The binder covered a mostly helical face of an anti-sigma factor antagonist from Micromonospora globispora, where nonpolar side chains and a tryptophan lay among several arginines.

The target sequence was: MGQSSDRFHVEMSVGDLVVDVRAVGEVDIATVGSFRAALWAAPARPVLRVDLSGVRVLSAAGVRALVAAHLRVRARGGELELVDPDPVVARVLRATGLQRVMPVRQSALAGELVPA

The starting design, a 93-residue minibinder, was: QDDKEDLGILIFNVFAEELKENVEDDEEIAEVIERFEEKGDKISAEAFYDLFEKFFEEKIEEYIDDISEEEFEKILLNAFKKVLKKMLKKLEQ

Folding the sequences together gives this model.
């Protein structure tokens, strides 16, 4: 499903309660298709966790993909959460308002979900 | 309330920007977005979201597990376009 490339790849781990999707590299108009496909392929679980720790660039296309994924996950009864954005990506999440719509966590701070 | 307003603002910002980046595919929609941005402070984000949710739910409720990724995104974009046209029509009255 995911394709490894110099600019972007995705890894998925499916648990009973959580699907972990780890994005690595640059998410922009050229790479967002792989990101969307991985989010779509995630089976329904109470939580879809999107690990952003490897993301260097999150463009408007990436933000839109996360919004679409959020709406789909809600329609299926689950919750999408974002994990470990670096400071640059965290600024994008804040400027777009994504953190007001879906949980954003830093796992290094005890691994707990921070209430919005 | 606040969640609907936040989601409405987010949906507008991300889909409007996407459509502007792809204006060559639909010049009518690009013009609608530009007019909306020039006039649009008078339309509440909650009212926008309520209309979006109506159009979205009418299309998605029966088929969420059966539609493709491409069809789902098309439904979202079409709902956005319908809301824009409806709200712009009210502004032009």

All structures and effects on binding described here came from computation, and none was measured. At the outset, the binder's first helix lay against the target's Arg64, Val67, Leu98, Arg100 and Val101, while its fourth helix met Arg36, Trp40, Ala68 and Leu71. Each mutant was made from the working design, the best so far, and compared with it.

E18Y replaced a glutamate in the binder's first helix that formed a salt bridge with the target's Arg64. Scoring suggested better binding, and the mutant became the working design. Tyr18 still lay against Arg64, without the charge pairing. An aromatic ring can cover an arginine's flat guanidinium group and aliphatic stem, which may have been worth more than an exposed salt bridge.

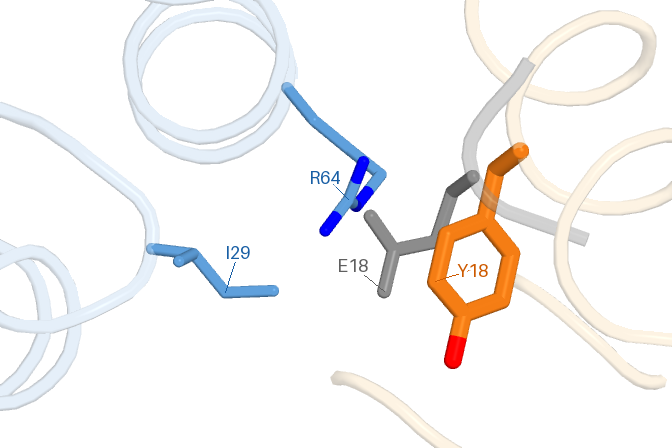
E18Y is shown beside the target's Ile29 and Arg64, with the old side chain gray, the new one orange and target residues blue. Dashes in these pictures mark polar contacts in a single prediction; the text follows the consensus of the predictions, so the two can differ.

D6V removed another salt bridge from the first helix, between the binder's Asp6 and the target's Arg100. The predicted effect on affinity was about neutral, and the mutation was not kept. Val6 touched Arg100 and also Gly97, so a little extra nonpolar contact may have offset the lost charge.

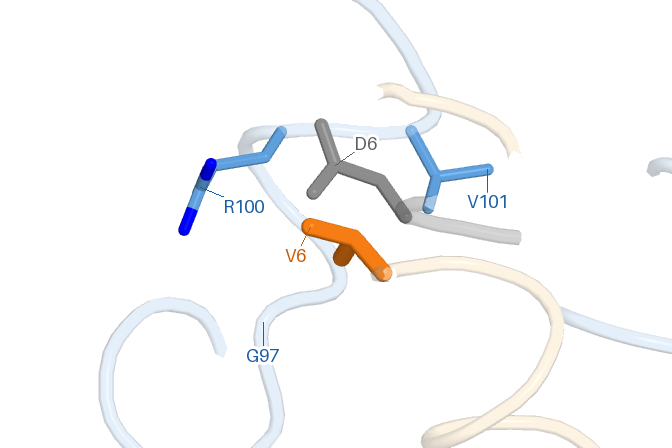
D6V is shown with the target's Gly97, Arg100 and Val101.

E69I changed a glutamate in the fourth helix that rested against the target's Arg36 and Trp40. The modelled interaction was far weaker than that of the working design. The mutant could not be placed reliably on the target, so its contacts were unknown. Isoleucine is nonpolar and branches close to the backbone, and either feature might have been awkward beside an arginine.

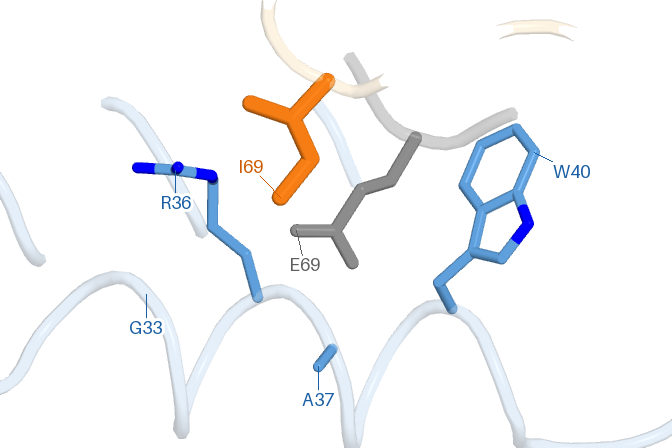
E69I is laid onto the earlier design's pose, near the target's Gly33, Arg36, Ala37 and Trp40.

L7A+E73Q altered both main contact helices. The binder's Leu7 had touched the target's His70 and Val101, and its Glu73 had formed a salt bridge with Arg36. Predicted binding deteriorated sharply. The binder shifted, leaving Ala7 just grazing Val101 and Gln73 just grazing Arg36 and Ala68, while its Ile11 lost the target's Leu71. Lost bulk, lost charge or both could have been responsible.

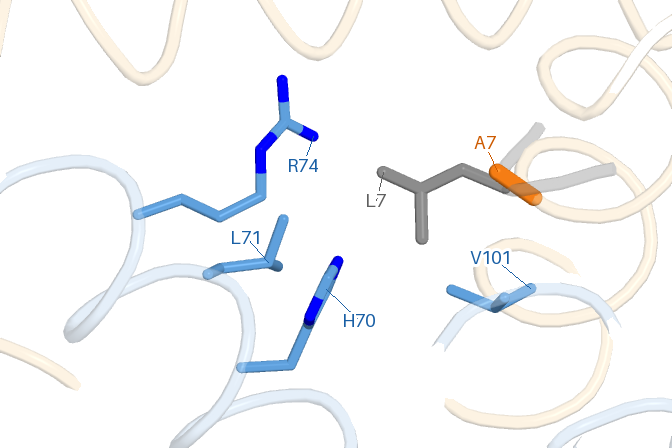
L7A is shown with the target's His70, Leu71, Arg74 and Val101.

D6Y returned to the binder aspartate paired with the target's Arg100. The calculation pointed to poorer binding, although Tyr6 lay against Arg100 and hydrogen-bonded to it. Since valine had given up the same salt bridge without penalty, the ring's size or shape was a likelier cause than the missing charge.

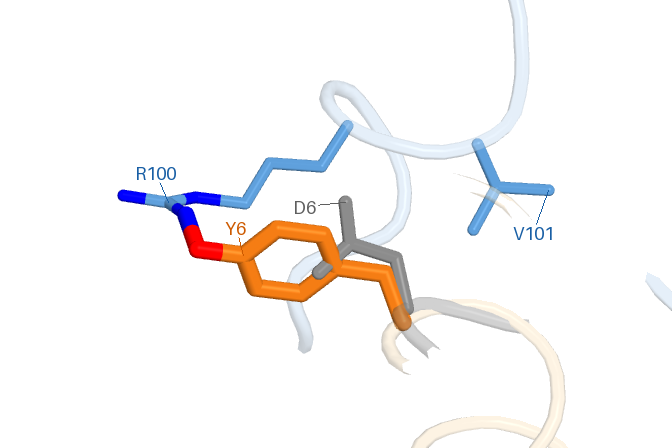
D6Y is shown with the target's Arg100 and Val101.

D2W changed an aspartate near the binder's amino terminus that formed a salt bridge with the target's Arg74. It was predicted to be roughly affinity-neutral and was set aside. Trp2 lay against Arg74 and Val101, apparently trading the charge pair for surface contact of similar value.

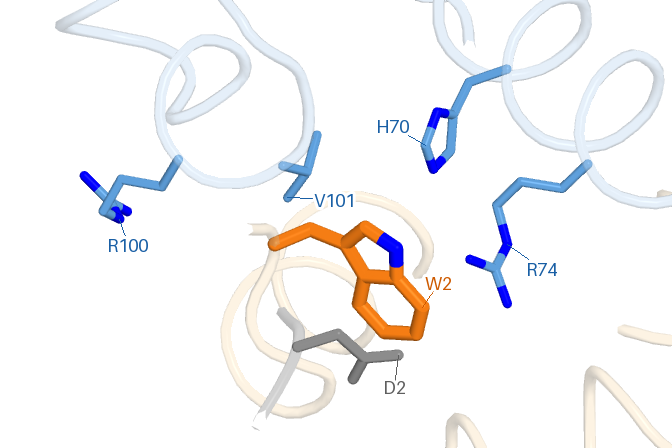
D2W is shown with the old binder laid onto the new pose, beside the target's His70, Arg74, Arg100 and Val101.

L10M altered a first-helix leucine nestled among the target's Val67, Thr96, Leu98 and Val101. The computed interaction about matched that of the working design, which stayed as it was. Met10 kept most of these neighbors, exchanging Thr96 for Gly97. The binder's Val14 and Phe15 gained nonpolar contacts, while its Ile11 and Ile67 lost some. The patch seemed to accept another flexible, nonpolar side chain of similar size.

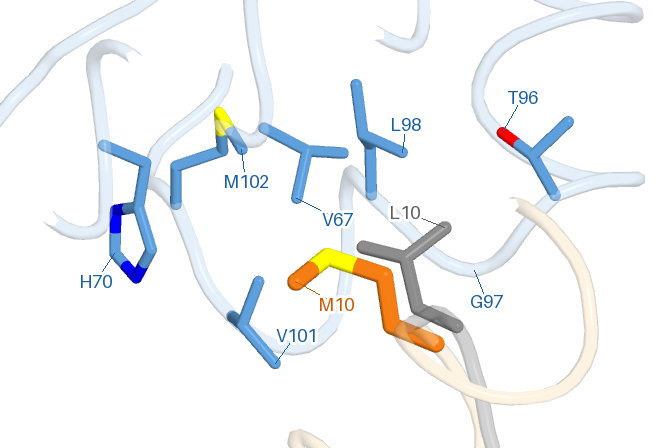
L10M is shown among target residues including Val67, Thr96, Gly97, Leu98 and Val101.

D6S+L10Y+I60L+E69H changed the binder's Asp6, paired with the target's Arg100; Leu10, in the nonpolar patch; Ile60, which brushed Ala75 from the third helix; and Glu69, beside Arg36 and Trp40. Predicted binding fell steeply, and no dependable arrangement of the complex emerged. Tyrosine may have crowded the patch, but four simultaneous mutations left the cause open.

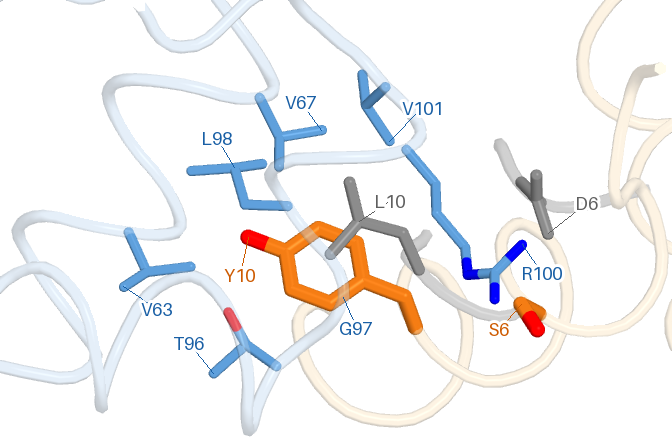
L10Y and D6S are shown near target residues including Val67, Leu98, Arg100 and Val101.

D2E+D3S+L10K+L76V also involved Leu10. Of the other binder residues, Asp2 had paired with the target's Arg74, Asp3 had lightly touched Arg100 and Val101, and Leu76 had rested on Ala68 and Leu71. Scoring suggested far poorer binding, again with the binder's position unresolved. Burying a lysine among nonpolar groups is costly, and valine has less reach than leucine, but neither effect was tested alone.

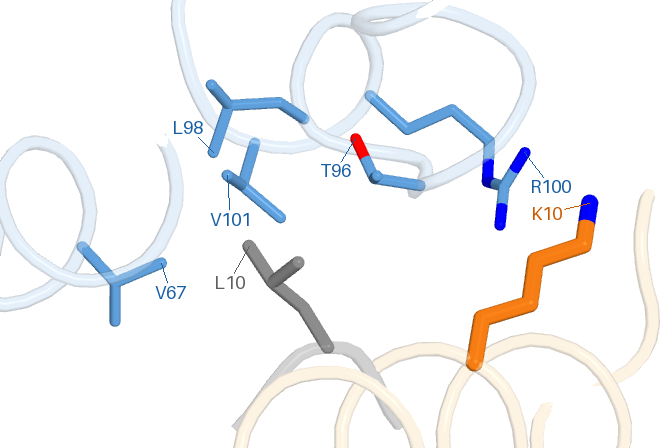
L10K is laid onto the earlier design's pose, near the target's Val67, Thr96, Leu98, Arg100 and Val101.

D3Y changed only the binder aspartate that skimmed the target's Arg100 and Val101. It was predicted to enhance affinity and joined E18Y in the working design. Tyr3 lay against the target's His70, Arg74 and Val101 and hydrogen-bonded to the first two. A ring with a polar tip probably suited this mixed surface, enough to outweigh the accompanying loss of the salt bridge from the binder's Glu73 to Arg36.

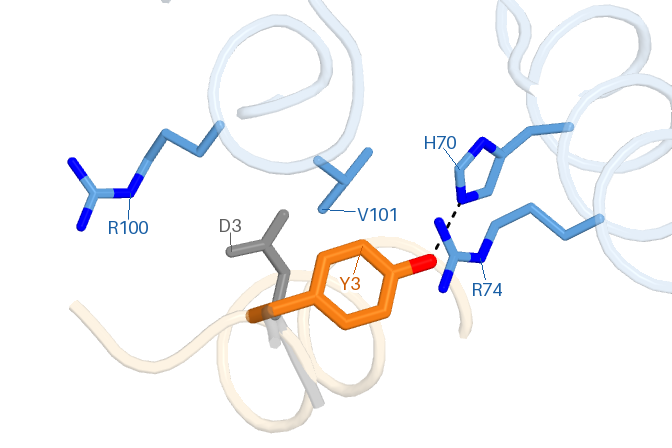
D3Y is shown with the target's His70, Arg74, Arg100 and Val101.

L10T+I64H replaced the binder's Leu10 in the nonpolar patch and its Ile64, a loop residue lying against the target's Arg72 and Arg76. The modelled interaction was weaker than that of the working design. Thr10 hydrogen-bonded to the backbone of the target's Thr96 but lost leucine's packing, and His64 made no lasting contact. Although the binder's Glu73 regained its salt bridge, the polar gains apparently did not repay the losses at the two sites.

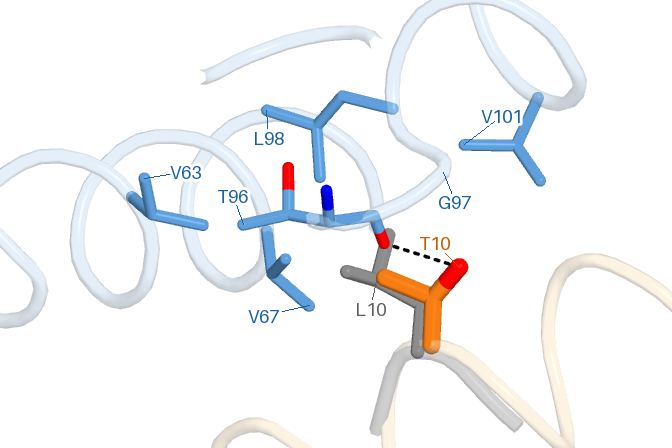
L10T is shown among target residues including Val67, Thr96, Leu98 and Val101.

Q1M+F15A changed the binder's Gln1, which brushed the target's Arg100, and its Phe15, which lay against Arg64. Predicted binding deteriorated greatly. Neither new residue held a contact, and the losses spread: the binder's Tyr3 and Met7's predecessor, Leu7, stopped packing against the target's His70, and its Phe72 left Leu71. Removing the phenyl ring was the more plausible cause, though the pair was not separated.

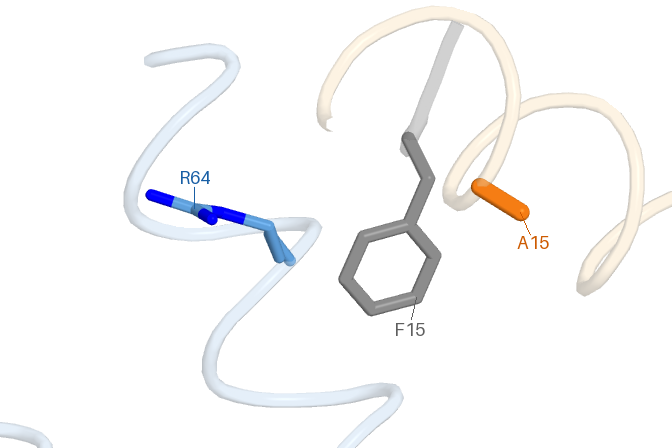
F15A is shown with the target's Arg64.

S68V altered a serine in the loop before the binder's fourth helix, in only glancing contact with the target's Trp40. The calculation indicated far poorer binding and gave no trustworthy placement. So slight a contact did not explain the result. Serine and threonine often cap the start of a helix with their hydroxyl, so valine may have disturbed the binder itself.

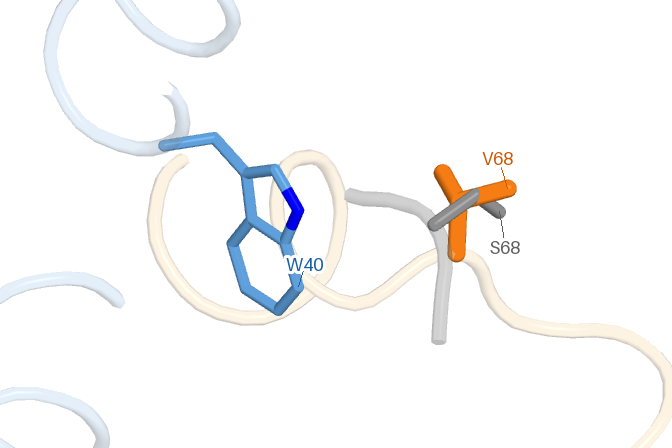
S68V is laid onto the earlier design's pose beside the target's Trp40.

L7M+E69Q changed the binder's Leu7, against the target's His70 and Val101, and its Glu69, which at this stage formed a salt bridge with Arg36 and touched Trp40. The pair was predicted to enhance affinity, and both mutations were carried forward. Met7 added the target's Leu71 to its contacts, Gln69 stayed against Arg36 and Trp40, and the binder's Glu73 took up a salt bridge with Arg36. Methionine's reach and glutamine's retention of a long, polar shape could each have contributed.

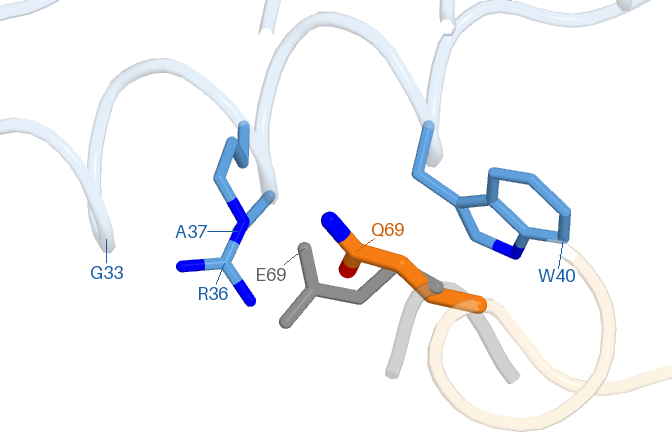
E69Q is shown with the target's Gly33, Arg36, Ala37 and Trp40.

D6T+L10I+S68T+A79S changed the binder's Asp6, paired with the target's Arg100; Leu10, against Val67, Leu98 and Val101; Ser68, skimming Trp40; and Ala79, a fourth-helix residue with no regular target contact. The computed interaction was stronger, and all four entered the working design. Thr6 hydrogen-bonded to Arg100 and also touched Val101, while Ile10 met Gly97, Leu98 and Val101. Thr68 still only skimmed Trp40 but, unlike valine, retained a hydroxyl, and Ser79 made no lasting contact. The new contacts hinted at a better fit of the first helix, without crediting any one mutation.

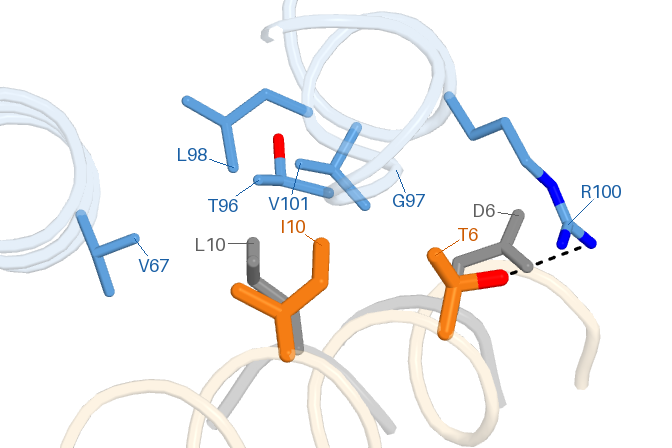
L10I and D6T are shown near target residues including Gly97, Leu98, Arg100 and Val101.

V14R+Q69D replaced the binder's Val14, against the target's Arg64, and its Gln69, which touched Arg36 and Trp40 and hydrogen-bonded to the backbone of Arg36. Predicted binding deteriorated sharply, and the pair was dropped. The binder took a different pose, with Arg14 against the target's Trp40 and Ala41, and Asp69 forming salt bridges with Arg36 and Arg72. Repulsion between Arg14 and the target's Arg64, or the shorter reach of aspartate, may have disfavored the earlier arrangement.

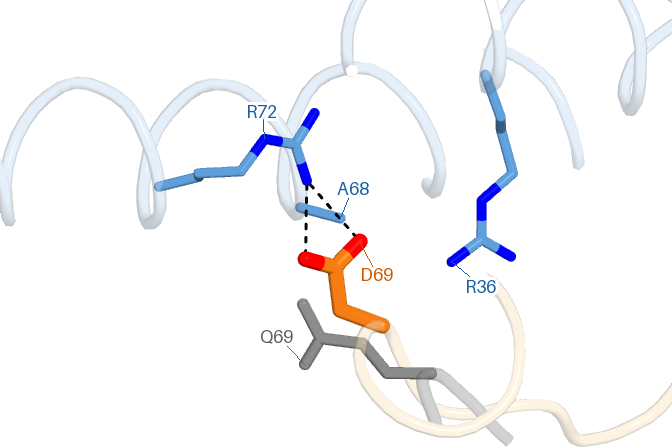
Q69D is shown with the old binder laid onto the new pose, near the target's Arg36, Ala68 and Arg72.

The best design overall carried D3Y+D6T+L7M+L10I+E18Y+S68T+E69Q+A79S. It had a confidently modelled interface and was predicted to bind far better than the starting design.

Its sequence was: QDYKETMGIIIFNVFAEYLKENVEDDEEIAEVIERFEEKGDKISAEAFYDLFEKFFEEKIEEYIDDITQEEFEKILLNSFKKVLKKMLKKLEQ

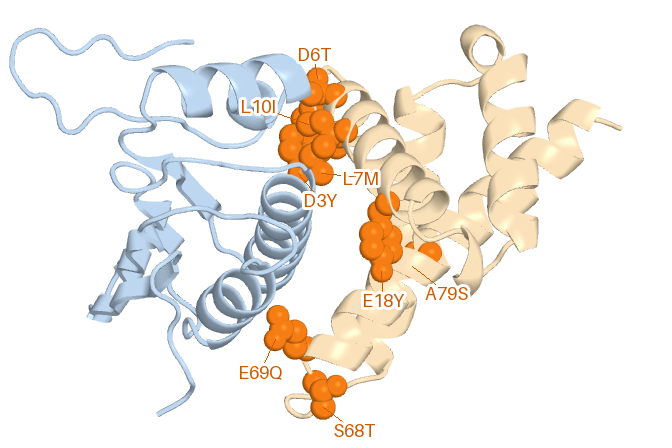
The whole final complex is shown with the target pale blue, the binder pale orange and the side chains that differ from the start as orange spheres.

The predictions favored a nonpolar center, with binder positions 7 and 10 holding side chains such as leucine, methionine or isoleucine against the target's Leu71, Leu98 and Val101. The binder's Phe52, Phe56, Phe72 and Leu76 covered the neighboring surface from Trp40 to Ala75, though none was varied alone. At the edges, the predictions favored tyrosine at binder position 3 for the target's His70 and Arg74, and at position 18 for Arg64, alongside the binder's Val14 and Phe15. A small residue at position 6 suited the target's Arg100 better than tyrosine did. Near the target's Arg36 and Trp40, the preferred binder had a hydroxyl at position 68, a long polar side chain at 69 and glutamate at 73.

The predictions argued against valine at binder position 68 and isoleucine at 69. Less directly, since these came in combinations, they argued against alanine at 7 or 15, polar or charged residues at 10, and arginine at 14. Despite the target's many arginines, salt bridges alone were a poor guide, and the favored designs gave up several for side chains that combined surface contact with hydrogen bonding.